Interviewer: The target is 8-oxo-dGTP diphosphatase from Parasutterella: MTKLTEVSVAVVFDGKGRFLMTSRPEGKVYAGYWEFPGGKIEPGETAEDAIRREMREELGAEIFDCKEVKTSVFTYPHATVHLHFIQCRLKSGAIKALEGQEFKFVTMEDLPEPILPATVPELEVVTACRL

The starting design is a 71-residue minibinder: SKEMLEAEAKIQAALKEYQSVLVKRLAYLLSLDDPDEDTKKEIKSIHKQIKIIIKLLVVLQKIKIYLINNQ

The two are predicted to dock like this:
């Protein structure tokens, strides 16, 4: 039986035509792989609540103008993940890598490597968010 | 034309299908304990192929926009 995990991820725009990606830190599963920032939705949280919490905890960052734009499902060999994609804007100020991860503001033409398997098919969500 | 947009859609679907195969294979290989050298080589190959597929999909999207704007 595969376990279904509810996850919220952010498509965070910097206002300069770029979006935020983070790498998974050393010691984590898939260390060094790039993904959208996010994490598990905790009991009692909406998907938006979760991403606000995760952005503060992981990056010391505040976001605004949040809107859920899609969901998807990705099946790993050991887990099924239900992803909630939240379009956000980054409030001006510092981003700090508080959990040992790296971060970059990137474009679809200049993506970091390697990209997490679950993230690869979802990169196109960025084009849907440019409204 | 409608025919050009339909052909573009078929190309996009094929690239996405191949991307799906690569991504599922990668997720499987990354789940293995103590991968041997052949497995590590396959992972590197898949990373390179995914990079190429993403670039192709970006270019294809630009072609699609051009076709829409010039119908």
């Amino acid at each position: 039986m595969t376990k279904l995990t509810e996850v919220s991820v952010a498509v965070v725009f910097d206002g300069k035509g770029r979006f935020l990606m983070t790498s998974r830190p050393e010691g984590k599963v898939y260390a060094g792989y790039w993904e959208f920032p996010g994490g598990k939705i905790e009991p009692g949280e909406t998907a938006e609540d979760a991403i606000r919490r995760e952005m503060r905890e992981e990056l010391g960052a505040e976001i605004f103008d949040c809107k859920e734009v899609k969901t998807s499902v990705f099946t790993y060999p050991h887990a099924t993940v239900h992803l909630h994609f939240i379009q956000c804007r980054l409030k001006s100020g510092a981003i700090k890598a508080l959990e040992g991860q790296e971060f970059k503001f990137v474009t679809m033409e200049d993506l970091p490597e390697p990209i997490l398997p679950a993230t690869v098919p979802e990169l196109e969500v960025v084009t849907a968010c440019r409204l | 034309s409608k025919e050009m947009l339909e052909a573009e859609a078929k190309i996009q679907a094929a690239l996405k299908e191949y991307q799906s195969v690569l991504v599922k294979r990668l997720a499987y290989l990354l789940s293995l304990d103590d991968p041997d050298e052949d497995t590590k080589k396959e992972i590197k190959s898949i990373h390179k192929q995914i990079k190429i597929i993403i670039k192709l999909l970006v270019v294809l999207q630009k072609i699609k926009i051009y076709l829409i704007n010039n119908q």

Where does it sit?

Designer: Two binder helices cover a nonpolar patch around target Pro117 and Val120, bordered by tyrosines and glutamates. All structures and outcomes here are computed, and none is confirmed by experiment.

Interviewer: The start is our first baseline. Binder Leu26 rests on target Pro117, and Ser31 grazes target Pro77 and His78. What do Leu26Gln and Ser31Thr do?

Designer: Predicted binding is reduced. Gln26 still meets Pro117 and Thr31 settles against Pro77, but a polar amide may suit the proline ring less well.

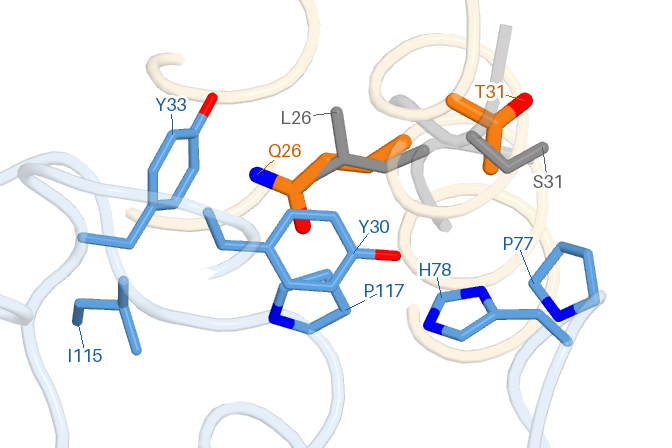
Leu26Gln and Ser31Thr near target Pro117 and Pro77, with old side chains gray, new ones orange and target residues blue. Only one of the repeated predictions is pictured each time, with dashes for its possible hydrogen bonds; the text follows the consensus of the predictions, so the two can differ.

Interviewer: And Tyr28Thr with Ile54Arg? Tyr28 skims target Pro77, while Ile54 lies against target Leu111 and Leu123.

Designer: They reduce predicted binding. Arg54 keeps only Leu123, and binder Lys51 loses its salt bridge to target Glu113. Charge probably fits poorly among those leucines.

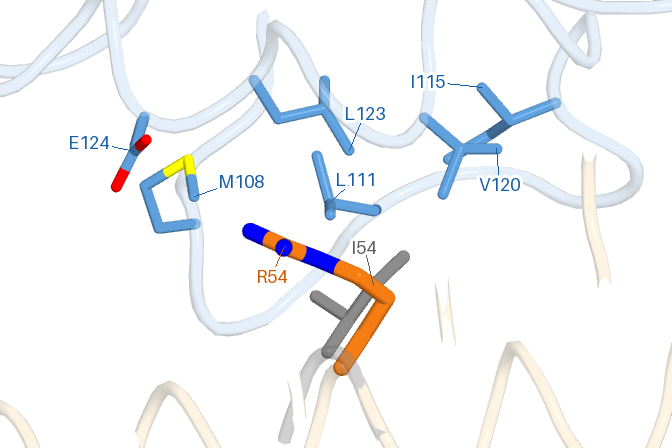
Ile54Arg beside target Leu111 and Leu123.

Interviewer: What about Gln19Leu and Leu26Tyr, where the old residues touch target Val120 and Pro117 respectively?

Designer: Predicted binding is sharply reduced, and the binder cannot be placed reliably. Tyrosine may be too bulky here, though neither edit is tested alone.

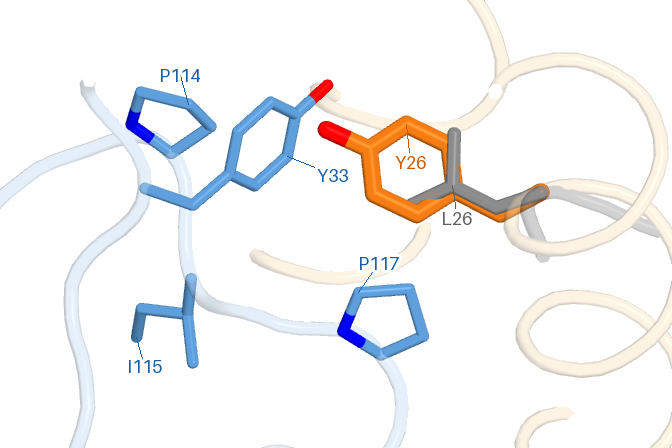
Leu26Tyr overlaid on the baseline pose near target Tyr33 and Pro117.

Interviewer: Ser31Asp and Ile43Glu change residues that brush target Pro77 and Tyr33 respectively. What follows?

Designer: A reduction in predicted binding. Asp31 stays marginal and Glu43 has no stable partner. Such faint contacts leave the cause unclear.

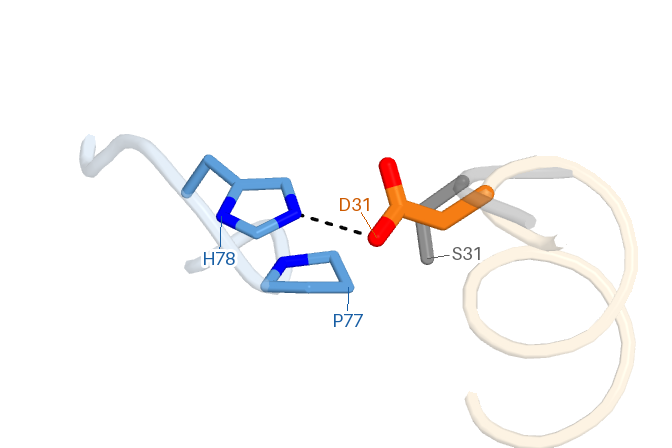
Ser31Asp beside target Pro77 and His78.

Interviewer: Binder Lys16 forms a salt bridge with target Glu124. Suppose Lys16Ser accompanies Leu26Ala, over target Pro117?

Designer: Predicted binding is greatly reduced. Ser16 makes no lasting contact, Ala26 hardly reaches Pro117, and binder Ala27 loses that proline. Giving up both a charge pair and nonpolar cover is the likely cost.

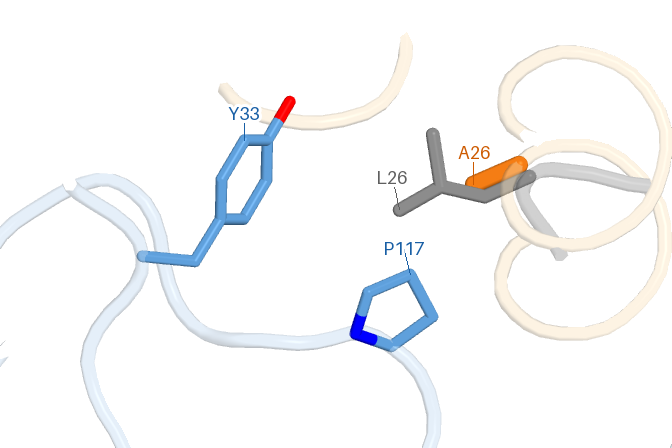
Leu26Ala near target Tyr33 and Pro117.

Interviewer: How does Gln19Leu, on target Val120, fare with Tyr28Asp, at the edge of target Pro77?

Designer: This variant reduces predicted binding. Both positions keep their contacts and binder Val23 gains target Pro121, but binder Ile54 loses target Leu123. Since Leu19 permits a pose here, Tyr26 looks more suspect in the earlier pairing.

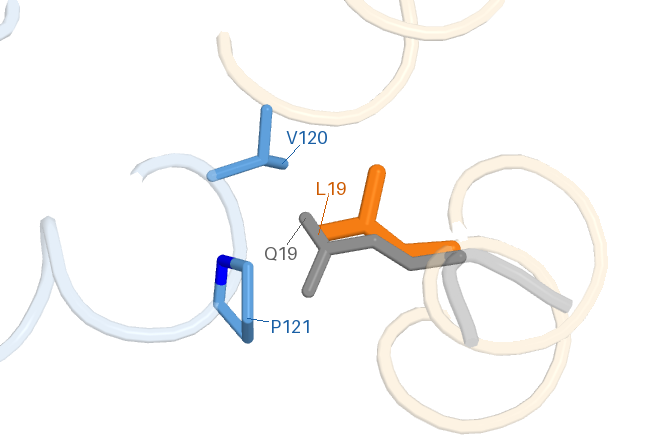
Gln19Leu beside target Val120 and Pro121.

Interviewer: Binder Val23 nestles among target Phe74, Pro117 and Val120. What of Val23Lys, with Lys16Arg at the bridge to target Glu124?

Designer: Predicted binding is reduced. Both new residues pair with Glu124, and Arg16 hydrogen-bonds to target Thr127, but Lys23 approaches the like charge of target Lys70. The binder shifts, losing contacts on Pro117 and Val120 that the polar gains apparently cannot replace.

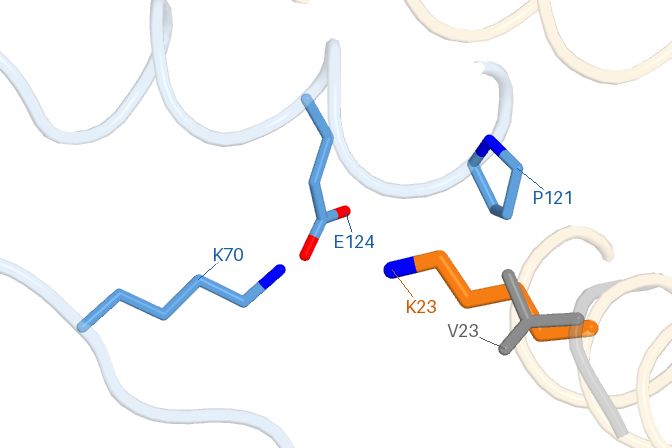
Val23Lys near target Lys70 and Glu124, with the old binder overlaid on the new pose.

Interviewer: Binder Leu30 touches target Tyr30, Tyr33 and Pro117, and Lys51 pairs with target Glu113. What happens with Leu30Glu and Lys51Ser?

Designer: Predicted binding is heavily reduced, with no dependable pose. Putting charge among three rings while removing a salt bridge could explain it.

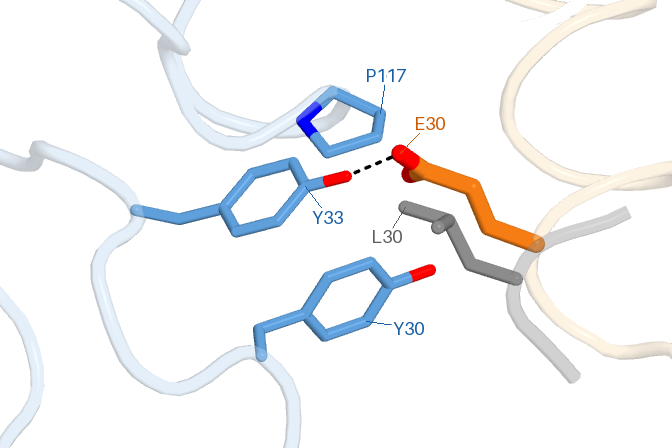
Leu30Glu among target Tyr30, Tyr33 and Pro117.

Interviewer: Take Ile50Val and Ile54Glu. Ile50 covers target Val120, and Ile54 covers target Leu111 and Leu123.

Designer: Together they reduce predicted binding steeply, leaving the placement uncertain. Trimming one side chain and charging the other probably weakens a nonpolar seam.

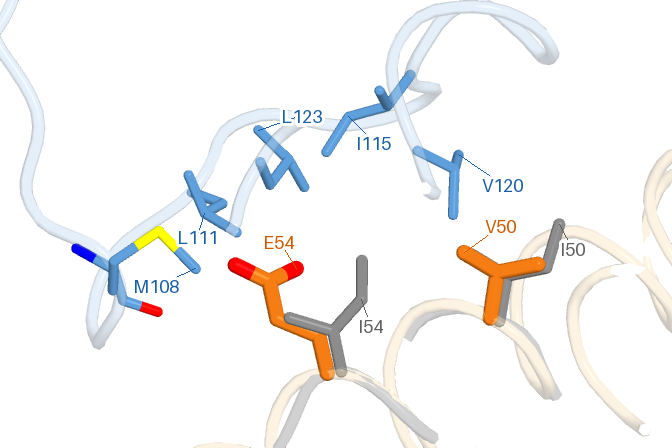
Ile54Glu and Ile50Val overlaid on the baseline pose near target Leu111, Val120 and Leu123.

Interviewer: Binder His47 hydrogen-bonds to target Tyr33 and leans on it and Pro114. How does His47Val do alongside Leu30Phe, among the target's three rings?

Designer: Predicted binding is much reduced, and no trustworthy pose emerges. Valine cannot supply that hydrogen bond, and phenylalanine may crowd the rings.

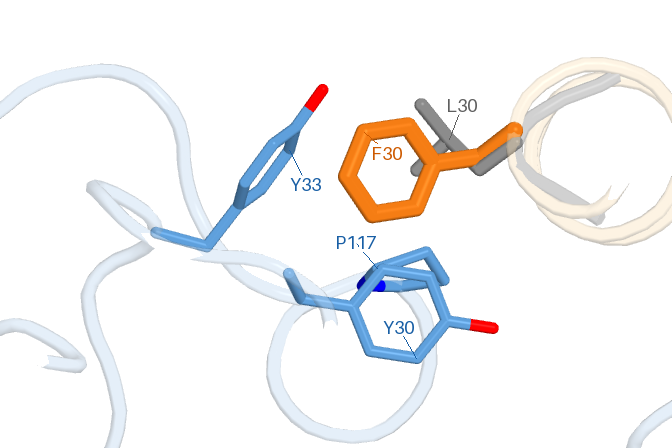
Leu30Phe overlaid on the baseline pose near target Tyr30, Tyr33 and Pro117.

Interviewer: What about His47Glu, at that same Tyr33 contact, with Gln12His, where glutamine has no regular partner?

Designer: Predicted binding is improved, and both edits enter the baseline. His12 hydrogen-bonds to target Glu124, while Glu47 keeps Tyr33 but releases Pro114. Binder Lys16 gains a hydrogen bond to the backbone of target Pro121, binder Val23 touches that proline, and binder Gln61 meets target Thr127. The wider polar network may help, though either edit could be responsible.

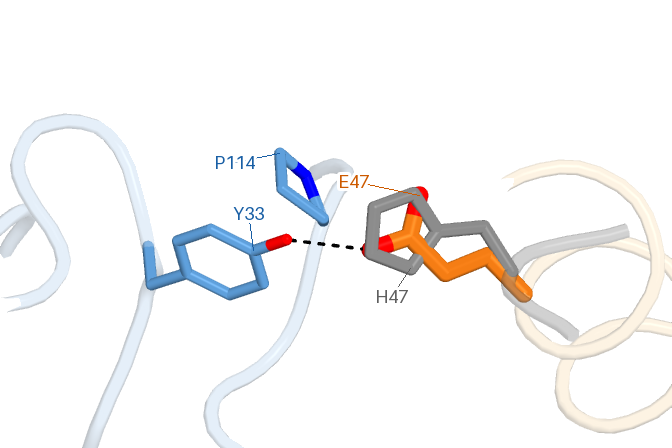
His47Glu beside target Tyr33 and Pro114.

Interviewer: From there, His12Pro and Leu30Pro alter the bond to target Glu124 and the contact with the three rings. The result?

Designer: A large reduction in predicted binding. Pro12 loses its partner and Pro30 retains only target Tyr30. New backbone hydrogen bonds to that tyrosine appear, but proline likely disturbs the first helix.

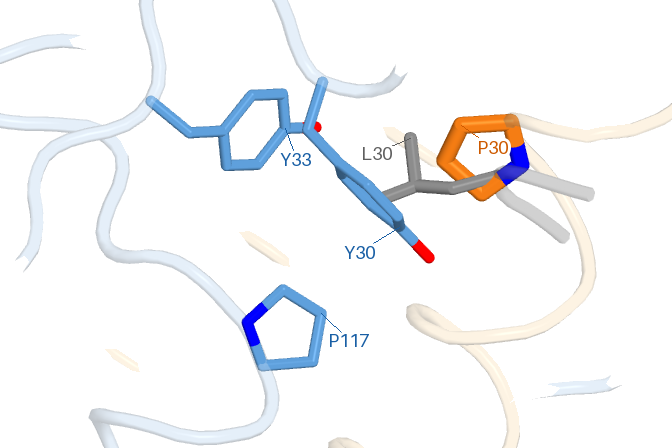
Leu30Pro near target Tyr30, Tyr33 and Pro117.

Interviewer: And Tyr18Glu with Glu47Asn? Tyr18 has no consistent target contact, while Glu47 both presses against and hydrogen-bonds to target Tyr33.

Designer: This pair improves predicted binding and is carried into the baseline. Asn47 keeps just the hydrogen bond, and Glu18 stays unengaged. A compact neutral partner may suit Tyr33, but the contacts don't explain the gain or separate the edits.

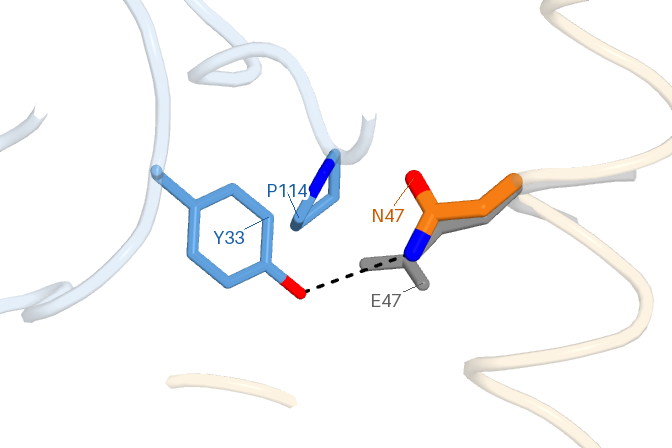
Glu47Asn beside target Tyr33 and Pro114.

Interviewer: Binder Val23 now sits on target Pro117 and Val120, and Ala27 shares that proline. What do Val23Arg and Ala27Pro bring?

Designer: Predicted binding is strongly reduced. The binder moves, with Arg23 pairing with target Glu124 close to target Lys70, and Pro27 meeting target Phe74. Binder His12 loses its hydrogen bond. As with lysine, positive charge at 23 seems to draw the helix out of place, and proline may add strain.

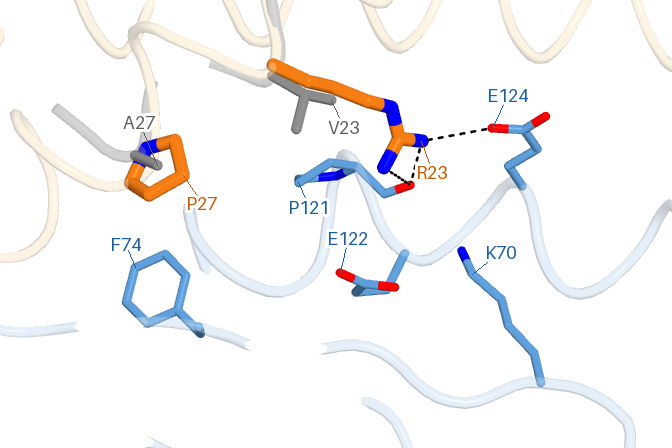
Val23Arg and Ala27Pro near target Lys70, Phe74 and Glu124, with the old binder overlaid on the new pose.

Interviewer: Consider Val23Trp on that patch, plus Lys16His, where lysine holds target Glu124 and the Pro121 backbone.

Designer: Those edits greatly reduce predicted binding. Trp23 adds Pro121 to its contacts, but His16 has only a hydrogen bond to Glu124, and binder Asn47 loses target Tyr33. The missing salt bridge, the added bulk or both may be to blame.

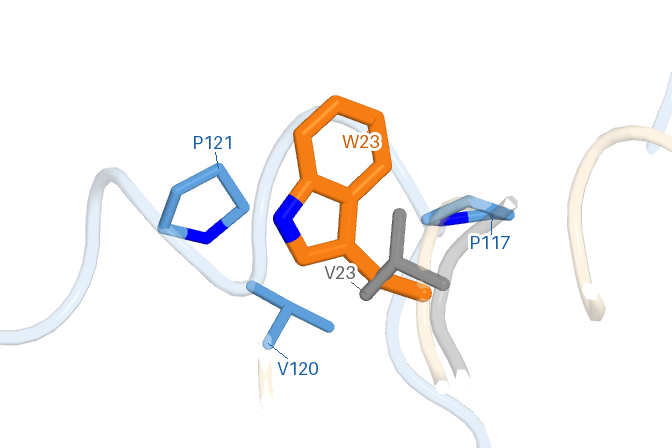
Val23Trp beside target Pro117, Val120 and Pro121.

Interviewer: What if Lys16Glu, facing target Glu124, comes with Ala27Ile, on target Pro117?

Designer: Predicted binding is reduced. Ile27 extends to target Phe74 and Tyr76, but Glu16 lies near Glu124, and repulsion plausibly outweighs any packing benefit.

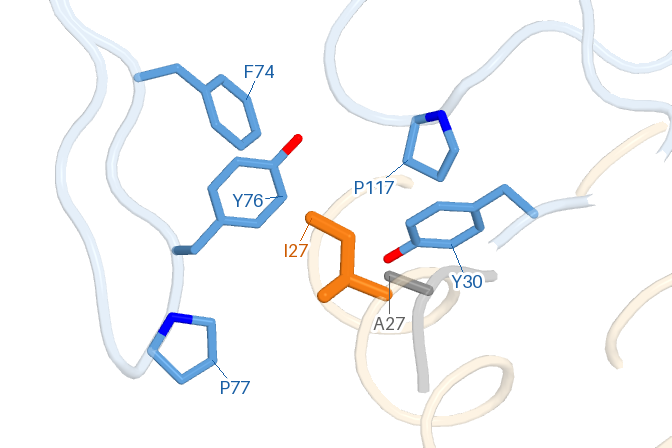
Ala27Ile near target Phe74, Tyr76 and Pro117.

Interviewer: Which design comes out best?

Designer: The one carrying Gln12His, Tyr18Glu and His47Asn, with predicted binding greatly improved over the start: SKEMLEAEAKIHAALKEEQSVLVKRLAYLLSLDDPDEDTKKEIKSINKQIKIIIKLLVVLQKIKIYLINNQ

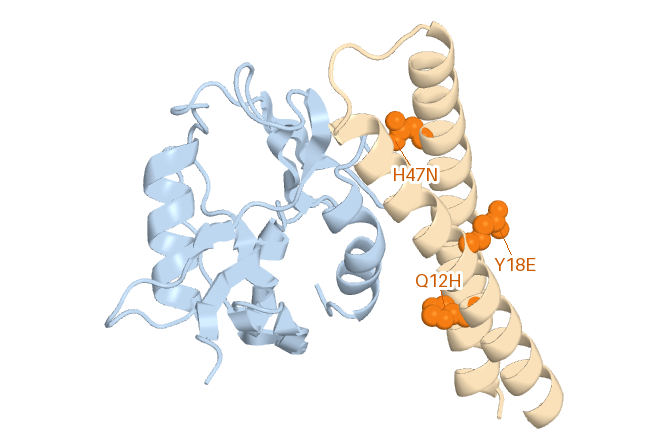
The final complex, with the target pale blue, the binder pale orange and side chains that differ from the start as orange spheres.

Interviewer: So what does this target want from a binder?

Designer: The predictions favor a nonpolar center of modest-sized side chains. Binder Val23, Leu26, Ala27 and Leu30 surround target Pro117, while binder Ile50, Ile54 and Val58 cover target Val120, Leu123 and Met108 respectively.

At the rim, they favor positive partners for the target's glutamates: binder Lys16 for Glu124, Lys51 for Glu113 and, though never varied, Lys62 for Glu109. Hydrogen-bonding side chains complete the edge, with binder His12 reaching Glu124 and binder Asn47 reaching target Tyr33.

Because the edits come in pairs, rules for single positions remain inferences. Still, the predictions argue against charge at binder positions 23, 30 and 54, large aromatics at 23, 26 and 30, proline in the first helix, and losing the positive charge at 16.